Tuning a minibinder against a putative pre-16S rRNA nuclease

The target is a putative pre-16S rRNA nuclease from Clostridia, possibly one domain of the full protein. The site spans strands and a loop near its N-terminus, together with its C-terminal helices and tail.

Target sequence: MRILGLDIGEKRIGIALSDPLGWTAQSLKTLERRGIKSDLMEIIKIINEHNIEKIVVGLPKNMNGSLGPASEKVMRFCEKLKEKTDKEIVFEDERLTTMQAERILIDADMSRKKRKGVIDSVAATFILQSYLDRNRKI

Starting minibinder, 94 residues: MEEVKKFVKKLKKELKKEGIYPLDHVGERGDIGLAFNFVKKDKDGNFVPVSIGAAFIKDGKLYFSEFEEDLPEEVSFKDFPEIVKENFKKVLKR

Here is the predicted structure of the unmutated complex.
Amino acid sequence: MRILGLDIGEKRIGIALSDPLGWTAQSLKTLERRGIKSDLMEIIKIINEHNIEKIVVGLPKNMNGSLGPASEKVMRFCEKLKEKTDKEIVFEDERLTTMQAERILIDADMSRKKRKGVIDSVAATFILQSYLDRNRKI
Amino acid sequence: MEEVKKFVKKLKKELKKEGIYPLDHVGERGDIGLAFNFVKKDKDGNFVPVSIGAAFIKDGKLYFSEFEEDLPEEVSFKDFPEIVKENFKKVLKR
Repeated sequence: MRILGLDIGEKRIGIALSDPLGWTAQSLKTLERRGIKSDLMEIIKIINEHNIEKIVVGLPKNMNGSLGPASEKVMRFCEKLKEKTDKEIVFEDERLTTMQAERILIDADMSRKKRKGVIDSVAATFILQSYLDRNRKI
Repeated sequence: MEEVKKFVKKLKKELKKEGIYPLDHVGERGDIGLAFNFVKKDKDGNFVPVSIGAAFIKDGKLYFSEFEEDLPEEVSFKDFPEIVKENFKKVLKR
């Protein structure tokens, strides 16, 4: 059983995949968005190719915890995705994963400028890893 | 626990010299997941991640999955920094 992680952005979708044991997450690819229909078709292809059983989607809440326009766009995308697949979709709060990633890179003495780009690029992997860590049975 | 945390700290320091920054996540039971990525810019200037592999530390043992489709396999703590560096070189050649 495999678990897919998604970071749905405005121009790109970050995609991560769990190992077969569900212990670790790795980056799979970054998808350039070309429109909702095309984007959904690509995700469905990945779901079928990797026998995905569950999809974890990052939810970009405002710093105060409220839902904003970015979160609404992500949820709308997922409503369309639910029309195309019967796989369970769960949301992961991006605030915790972003804080964790920031802390790690500060401890590695990475410059503030570089940290932002790196965190954005690996967001899907961090989202999925956070989920795996909290929900792993063994 | 304390020994595993010391190992992860030393690993991060050693890999930093190569430009590799492990993303570690500590589980509720003390297990540690590590994602090894190198981040490059594509032709449009966007940062994109390239996986070097992932590790999991559980019950005092270290497991490594080189590619996303691979089962995690037990590896030596002592040999592990070199295993990551060698996989990084392999990934750079692809």

All structures and binding effects here are computed predictions, not measurements. Each design mutates the incumbent, the best binder so far.

1. What does Lys16→Asn do in the binder's first helix? Prediction: it is strongly deleterious. Lys16 forms a salt bridge with target Asp109, and both packs against target Ala108 and hydrogen-bonds to its backbone. The mutant has no reliable binding pose, perhaps because asparagine lacks lysine's reach and charge.

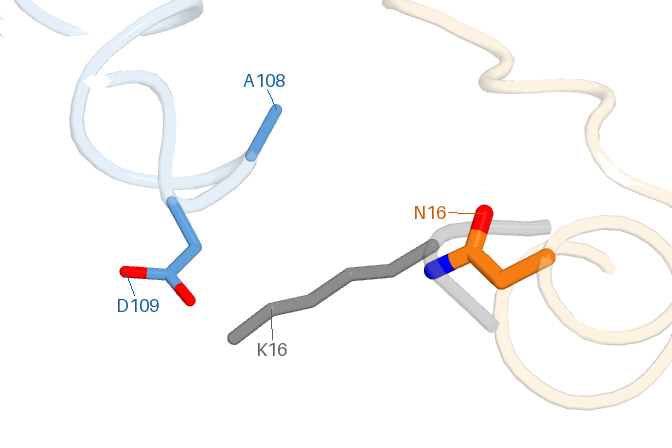
Lys16→Asn beside target Ala108 and Asp109, with the old side chain gray, the new one orange and target residues blue. Throughout, dashed lines are the polar contacts of just the one model drawn; a bond that most other predictions lack is treated as absent in the text.

2. How does Ala55→Asn fare in strand 3? Prediction: this too is strongly deleterious. Ala55 only grazes target Thr24, and the mutant cannot be placed with confidence. The position may not accommodate a larger, polar group.

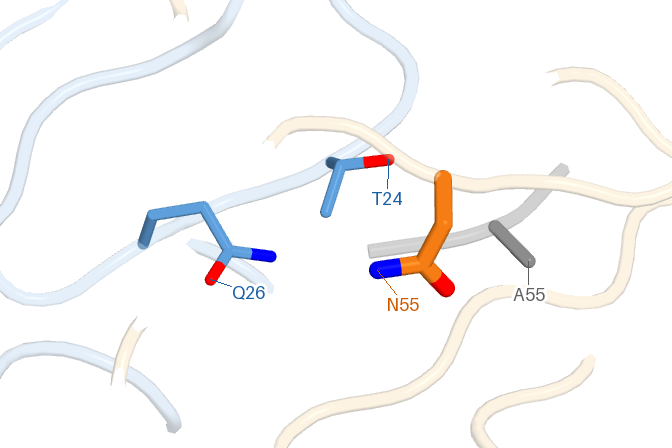
Ala55→Asn with target Thr24 and Gln26.

3. What about Gly33→Asp in strand 2 together with Ala55→Gly? Prediction: the pair is strongly deleterious. Gly33 has no consistent target contact and Ala55 very little, yet no convincing complex emerges. The contacts neither explain this nor single out a mutation.

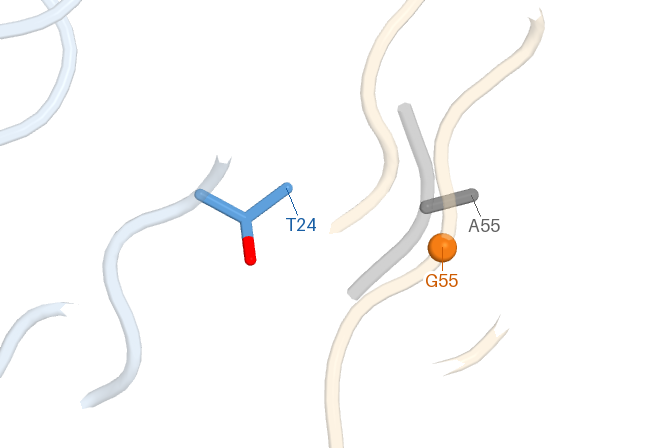
Ala55→Gly with target Thr24.

4. What follows from Pro22→Tyr in strand 1? Prediction: the mutation is deleterious. Pro22 just brushes target Ile104, and the mutant's pose is uncertain. The ring's bulk is a possible cause.

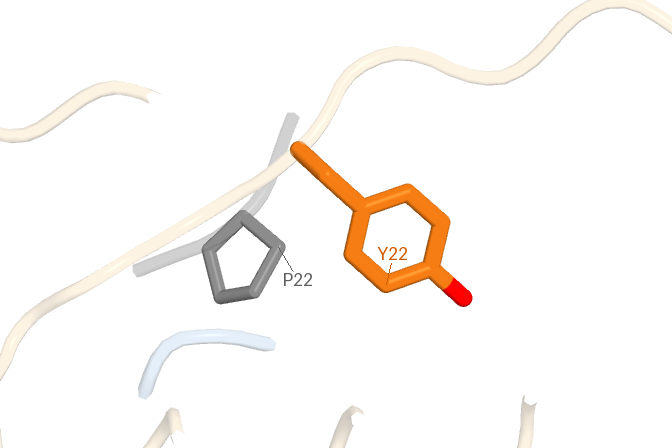
Pro22→Tyr, with no target residue close enough to draw.

5. How does a binder loop respond to Glu28→Leu? Prediction: the effect is strongly deleterious. Glu28 lightly touches target Asp133 and Arg134, while the leucine version finds no dependable pose. A hydrophobic side chain probably suits this charged patch poorly.

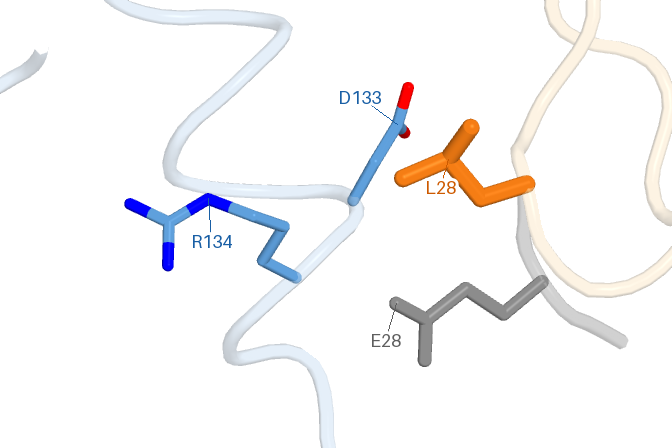
Glu28→Leu with target Asp133 and Arg134.

6. And Glu28→Gln at the same position? Prediction: it is deleterious, though less so. Gln28 makes no lasting target contact, and despite gains elsewhere, binder Lys16 loses its salt bridge. Both replacements remove a negative charge, suggesting that an acid is useful near target Arg134.

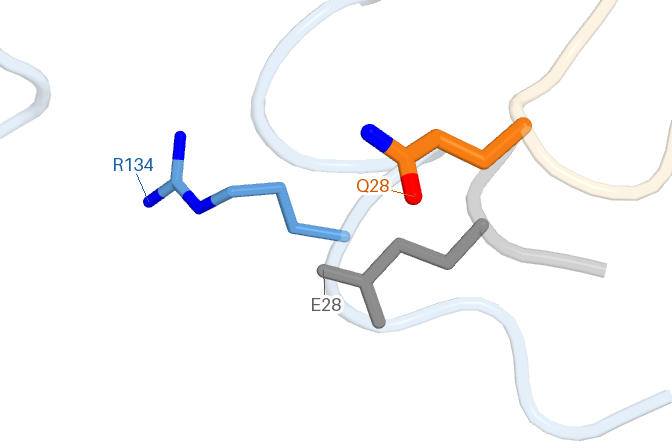
Glu28→Gln with target Arg134.

7. What does Phe56→Leu do in strand 3? Prediction: it is beneficial, and this design becomes the incumbent. Leucine keeps phenylalanine's packing against target Trp23 and Arg136 but gives up Thr24. Binder Leu23 and His25 gain packing on target Thr125 and Phe126 respectively, although His25 loses other contacts. The smaller hydrophobe may let the sheet settle better against the target's last helix.

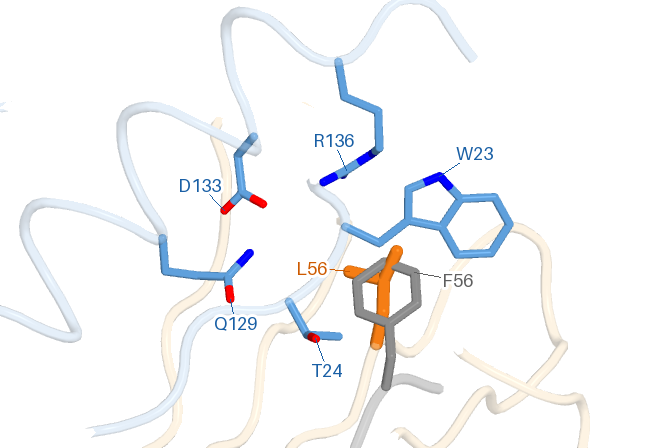
Phe56→Leu with target Trp23, Thr24, Gln129, Asp133 and Arg136.

8. What comes of Phe47→Tyr, also in strand 3? Prediction: the mutation is neutral and is not kept. Either ring lies against target Lys113 and Lys114, so the added hydroxyl appears to offer little.

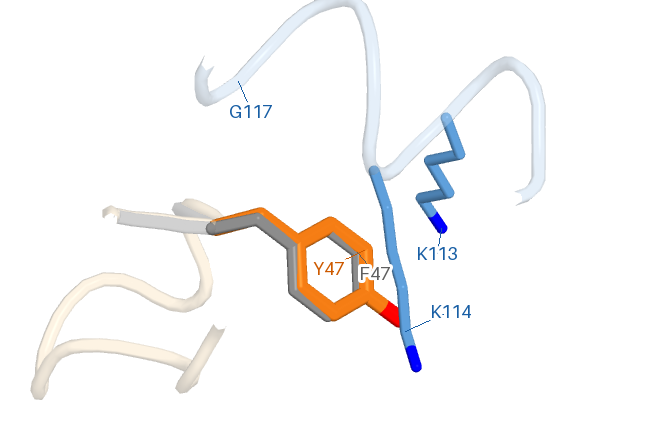
Phe47→Tyr with target Lys113, Lys114 and Gly117.

9. How does strand 2 take Val39→Pro? Prediction: the effect is neutral, so the incumbent stays. Proline retains valine's contacts with target Met110 and Lys114 but loses Val118. Binder Tyr21 picks up that contact, which may compensate.

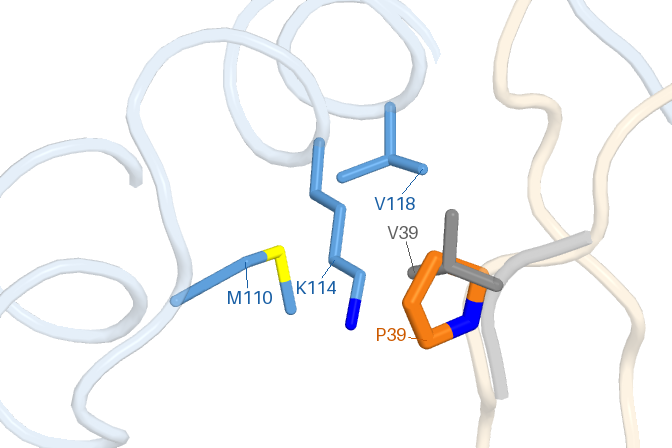
Val39→Pro with target Met110, Lys114 and Val118.

10. What happens with Tyr21→Phe and His25→Gln in strand 1? Prediction: together they are beneficial, and both are carried forward. Phe21 keeps tyrosine's packing on target Leu105 and Met110 and adds Val122, a nonpolar patch that plausibly prefers a ring without a hydroxyl. Gln25 still rests on target Phe126 and Gln129 but hydrogen-bonds to Ser130 instead of Asp133. Binder Glu69 also gains a salt bridge with target Arg2. Neither mutation can be credited alone.

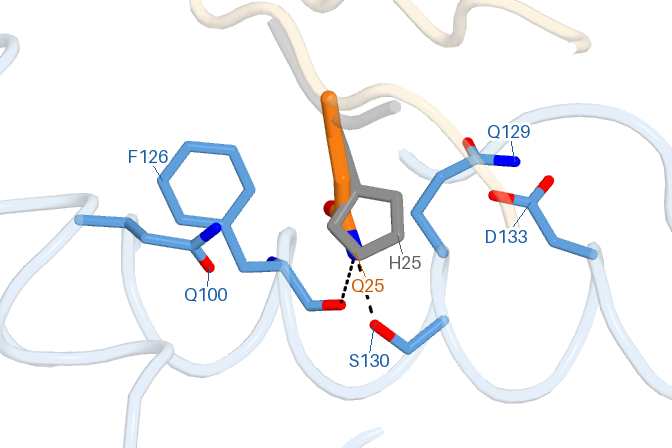
His25→Gln with target Gln100, Phe126, Gln129, Ser130 and Asp133.

11. What is the effect of Gly33→Thr in strand 2? Prediction: it is beneficial and joins the incumbent. Glycine hardly reaches target Gln129, whereas threonine packs against it, and binder Arg29 gains a hydrogen bond to the backbone of target Ile138. Threonine may fill a small gap while its branched side chain steadies the strand.

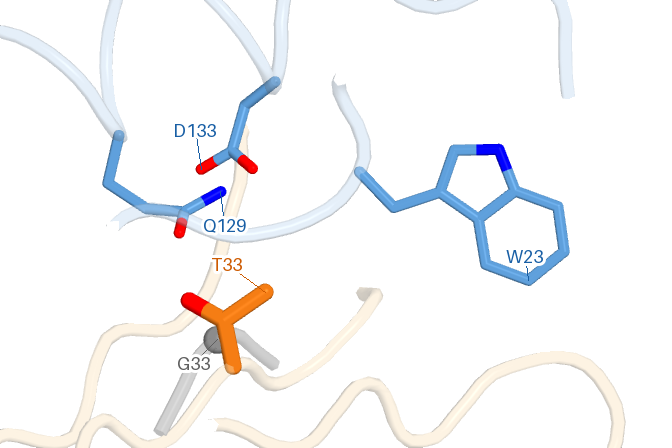
Gly33→Thr with target Trp23, Gln129 and Asp133.

12. How do Asp24→Asn in strand 1 and Arg29→Pro in the following loop fare? Prediction: the combination is strongly deleterious. Position 24 is peripheral with either side chain. Arg29, however, hydrogen-bonds to the backbone of target Asp133, Arg136 and Ile138, and proline holds none of them. Releasing the target's tail is the likelier cause, though the mutations are not separated.

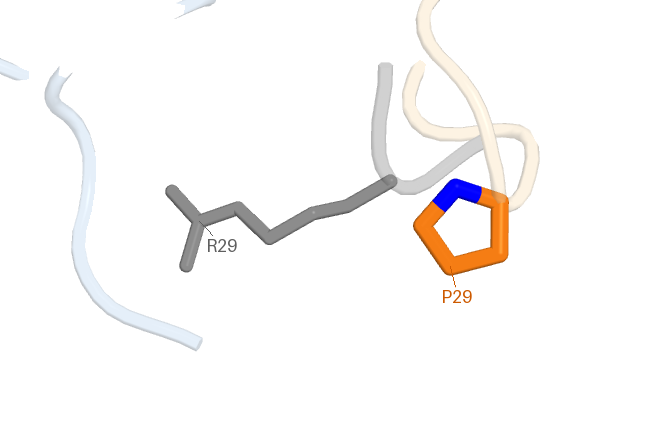
Arg29→Pro, with the old binder laid onto the new pose and no target residue close enough to draw.

13. What about Asp31→Pro in strand 2 with Glu66→Met in the loop after strand 4? Prediction: this design is strongly deleterious. Proline loses the aspartate's salt bridge with target Arg136, and nearby binder Arg29 loses hydrogen bonds to the target backbone. Position 66 skims target Gln26 either way, so suspicion falls mainly on the proline.

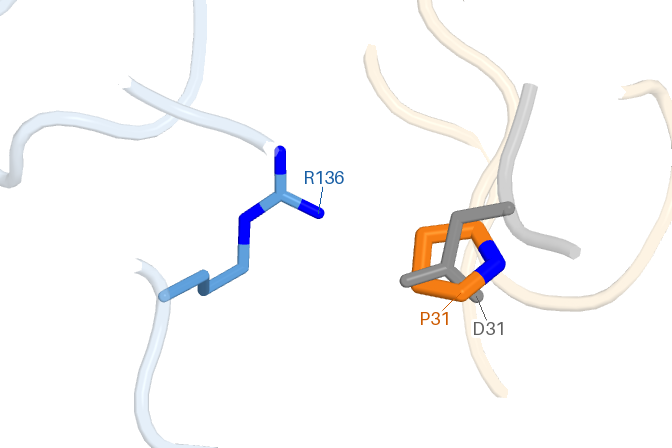
Asp31→Pro with target Arg136.

14. What do Gly53→Gln in strand 3 and Pro72→Trp in a loop do? Prediction: they are strongly deleterious as a pair. Position 53 goes from grazing target Gln26 to a backbone hydrogen bond with it. Trp72 keeps proline's packing on target Asp19, Leu21 and Trp23, adds Thr24 and hydrogen-bonds to Asp19. But binder Pro49, Ala54 and Glu68 each lose a contact, so the added bulk may displace its surroundings.

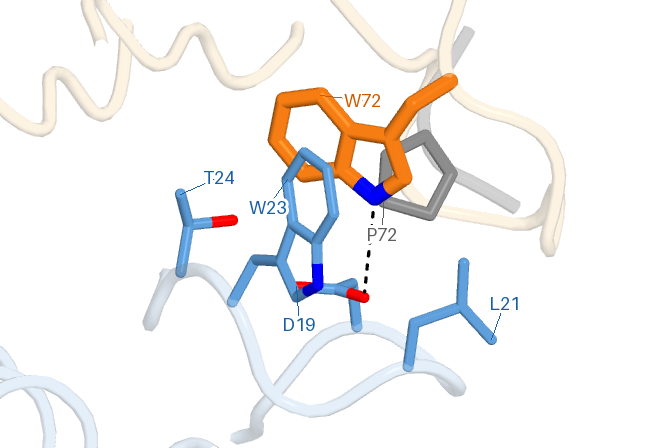
Pro72→Trp with target Asp19, Leu21, Trp23 and Thr24.

15. How does Gln25→Trp combine with Glu28→Lys? Prediction: the result is deleterious. Tryptophan extends the packing from target Phe126 and Gln129 to Thr97, Ser130 and Asp133, while lysine largely loses glutamate's contact with target Arg134. Charge repulsion would fit the earlier results at position 28, but tryptophan may share the blame.

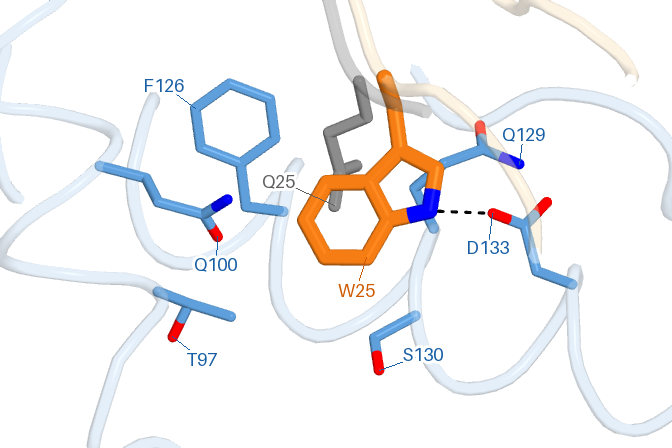
Gln25→Trp with target Thr97, Gln100, Phe126, Gln129, Ser130 and Asp133.

16. What follows from Ala54→Pro in strand 3 and Phe67→Pro in the loop after strand 4? Prediction: the pair is strongly deleterious. Position 54 keeps target Thr24 but trades Gln26 for Asp19 and Trp23, and position 67 loses its faint touch on Gln26. Binder Gln25, Glu28 and Arg29 also lose contacts. Proline, rigid and lacking a backbone NH, may distort either segment.

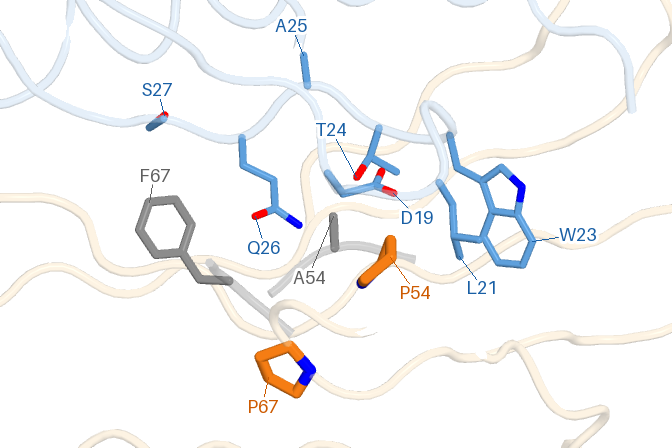
Ala54→Pro and Phe67→Pro with target Asp19, Leu21 and Trp23 through Ser27.

17. What happens with Pro22→Ala and Phe67→Ser? Prediction: the design is beneficial and becomes the incumbent. Ala22, like proline, only brushes target Ile104. Where phenylalanine scarcely meets target Gln26, Ser67 makes a backbone hydrogen bond, and binder Ser65 and Glu68 gain hydrogen bonds to the same residue. Serine may let the loop align with the target strand, although alanine could also contribute.

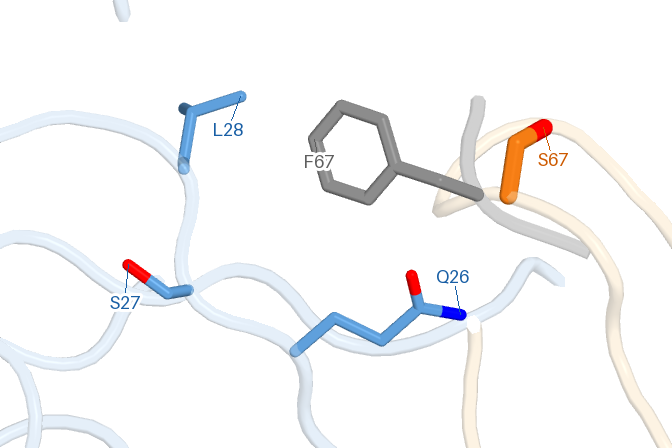
Phe67→Ser with target Gln26, Ser27 and Leu28.

18. How do Phe47→Trp and Val48→Ile fare in strand 3? Prediction: they are neutral together, and neither is kept. Tryptophan lies on target Lys113 and Lys114 just as phenylalanine does. Isoleucine firms up valine's marginal contact with target Thr30, without evident benefit.

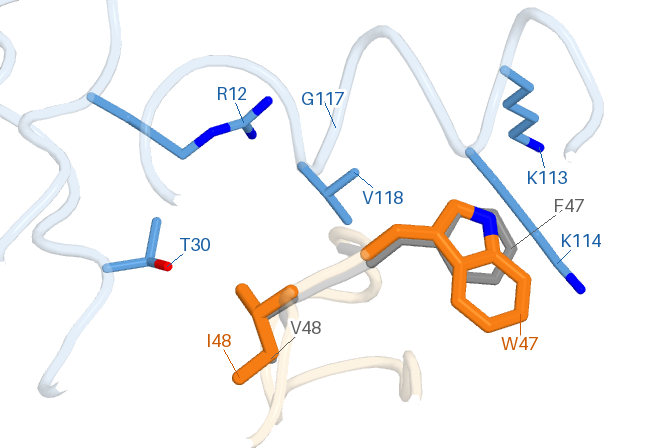
Phe47→Trp and Val48→Ile with target Arg12, Thr30, Lys113, Lys114, Gly117 and Val118.

The best overall is design 17, carrying Tyr21→Phe, Pro22→Ala, His25→Gln, Gly33→Thr, Phe56→Leu and Phe67→Ser. Relative to the start, this set is predicted to be strongly beneficial, and its interface is modelled with confidence.

Final sequence: MEEVKKFVKKLKKELKKEGIFALDQVGERGDITLAFNFVKKDKDGNFVPVSIGAALIKDGKLYFSESEEDLPEEVSFKDFPEIVKENFKKVLKR

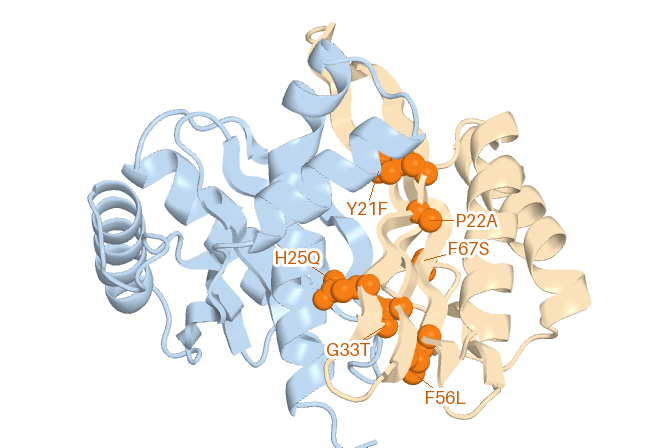
The final complex, with the target pale blue, the binder pale orange and side chains that differ from the start as orange spheres.

So what does this target want? Along its helices, the predictions favor hydrophobic binder residues: Phe21, Leu23 and Val39 cover a surface that includes target Leu105, Met110, Val118, Val122 and Phe126. Beside them, modest polar side chains, binder Gln25 and Thr33, meet target Gln129. Binder Leu56, Tyr63 and Pro72 gather around target Trp23, while a loop with serines at 65 and 67 hydrogen-bonds to target Gln26. At binder position 47, the aromatic rings tried appear interchangeable.

At the edges, the predictions favor keeping the binder's charges: Lys16 for target Asp109, Glu28 and Asp31 for target Arg134 and Arg136, and Arg29 for the backbone of the target's tail. They argue against replacing binder Ala55 or putting a large ring at 22. From paired mutations only, they also discourage proline at 29, 31, 54 or 67 and extra bulk at 25, 53 or 72, even where that bulk adds contacts.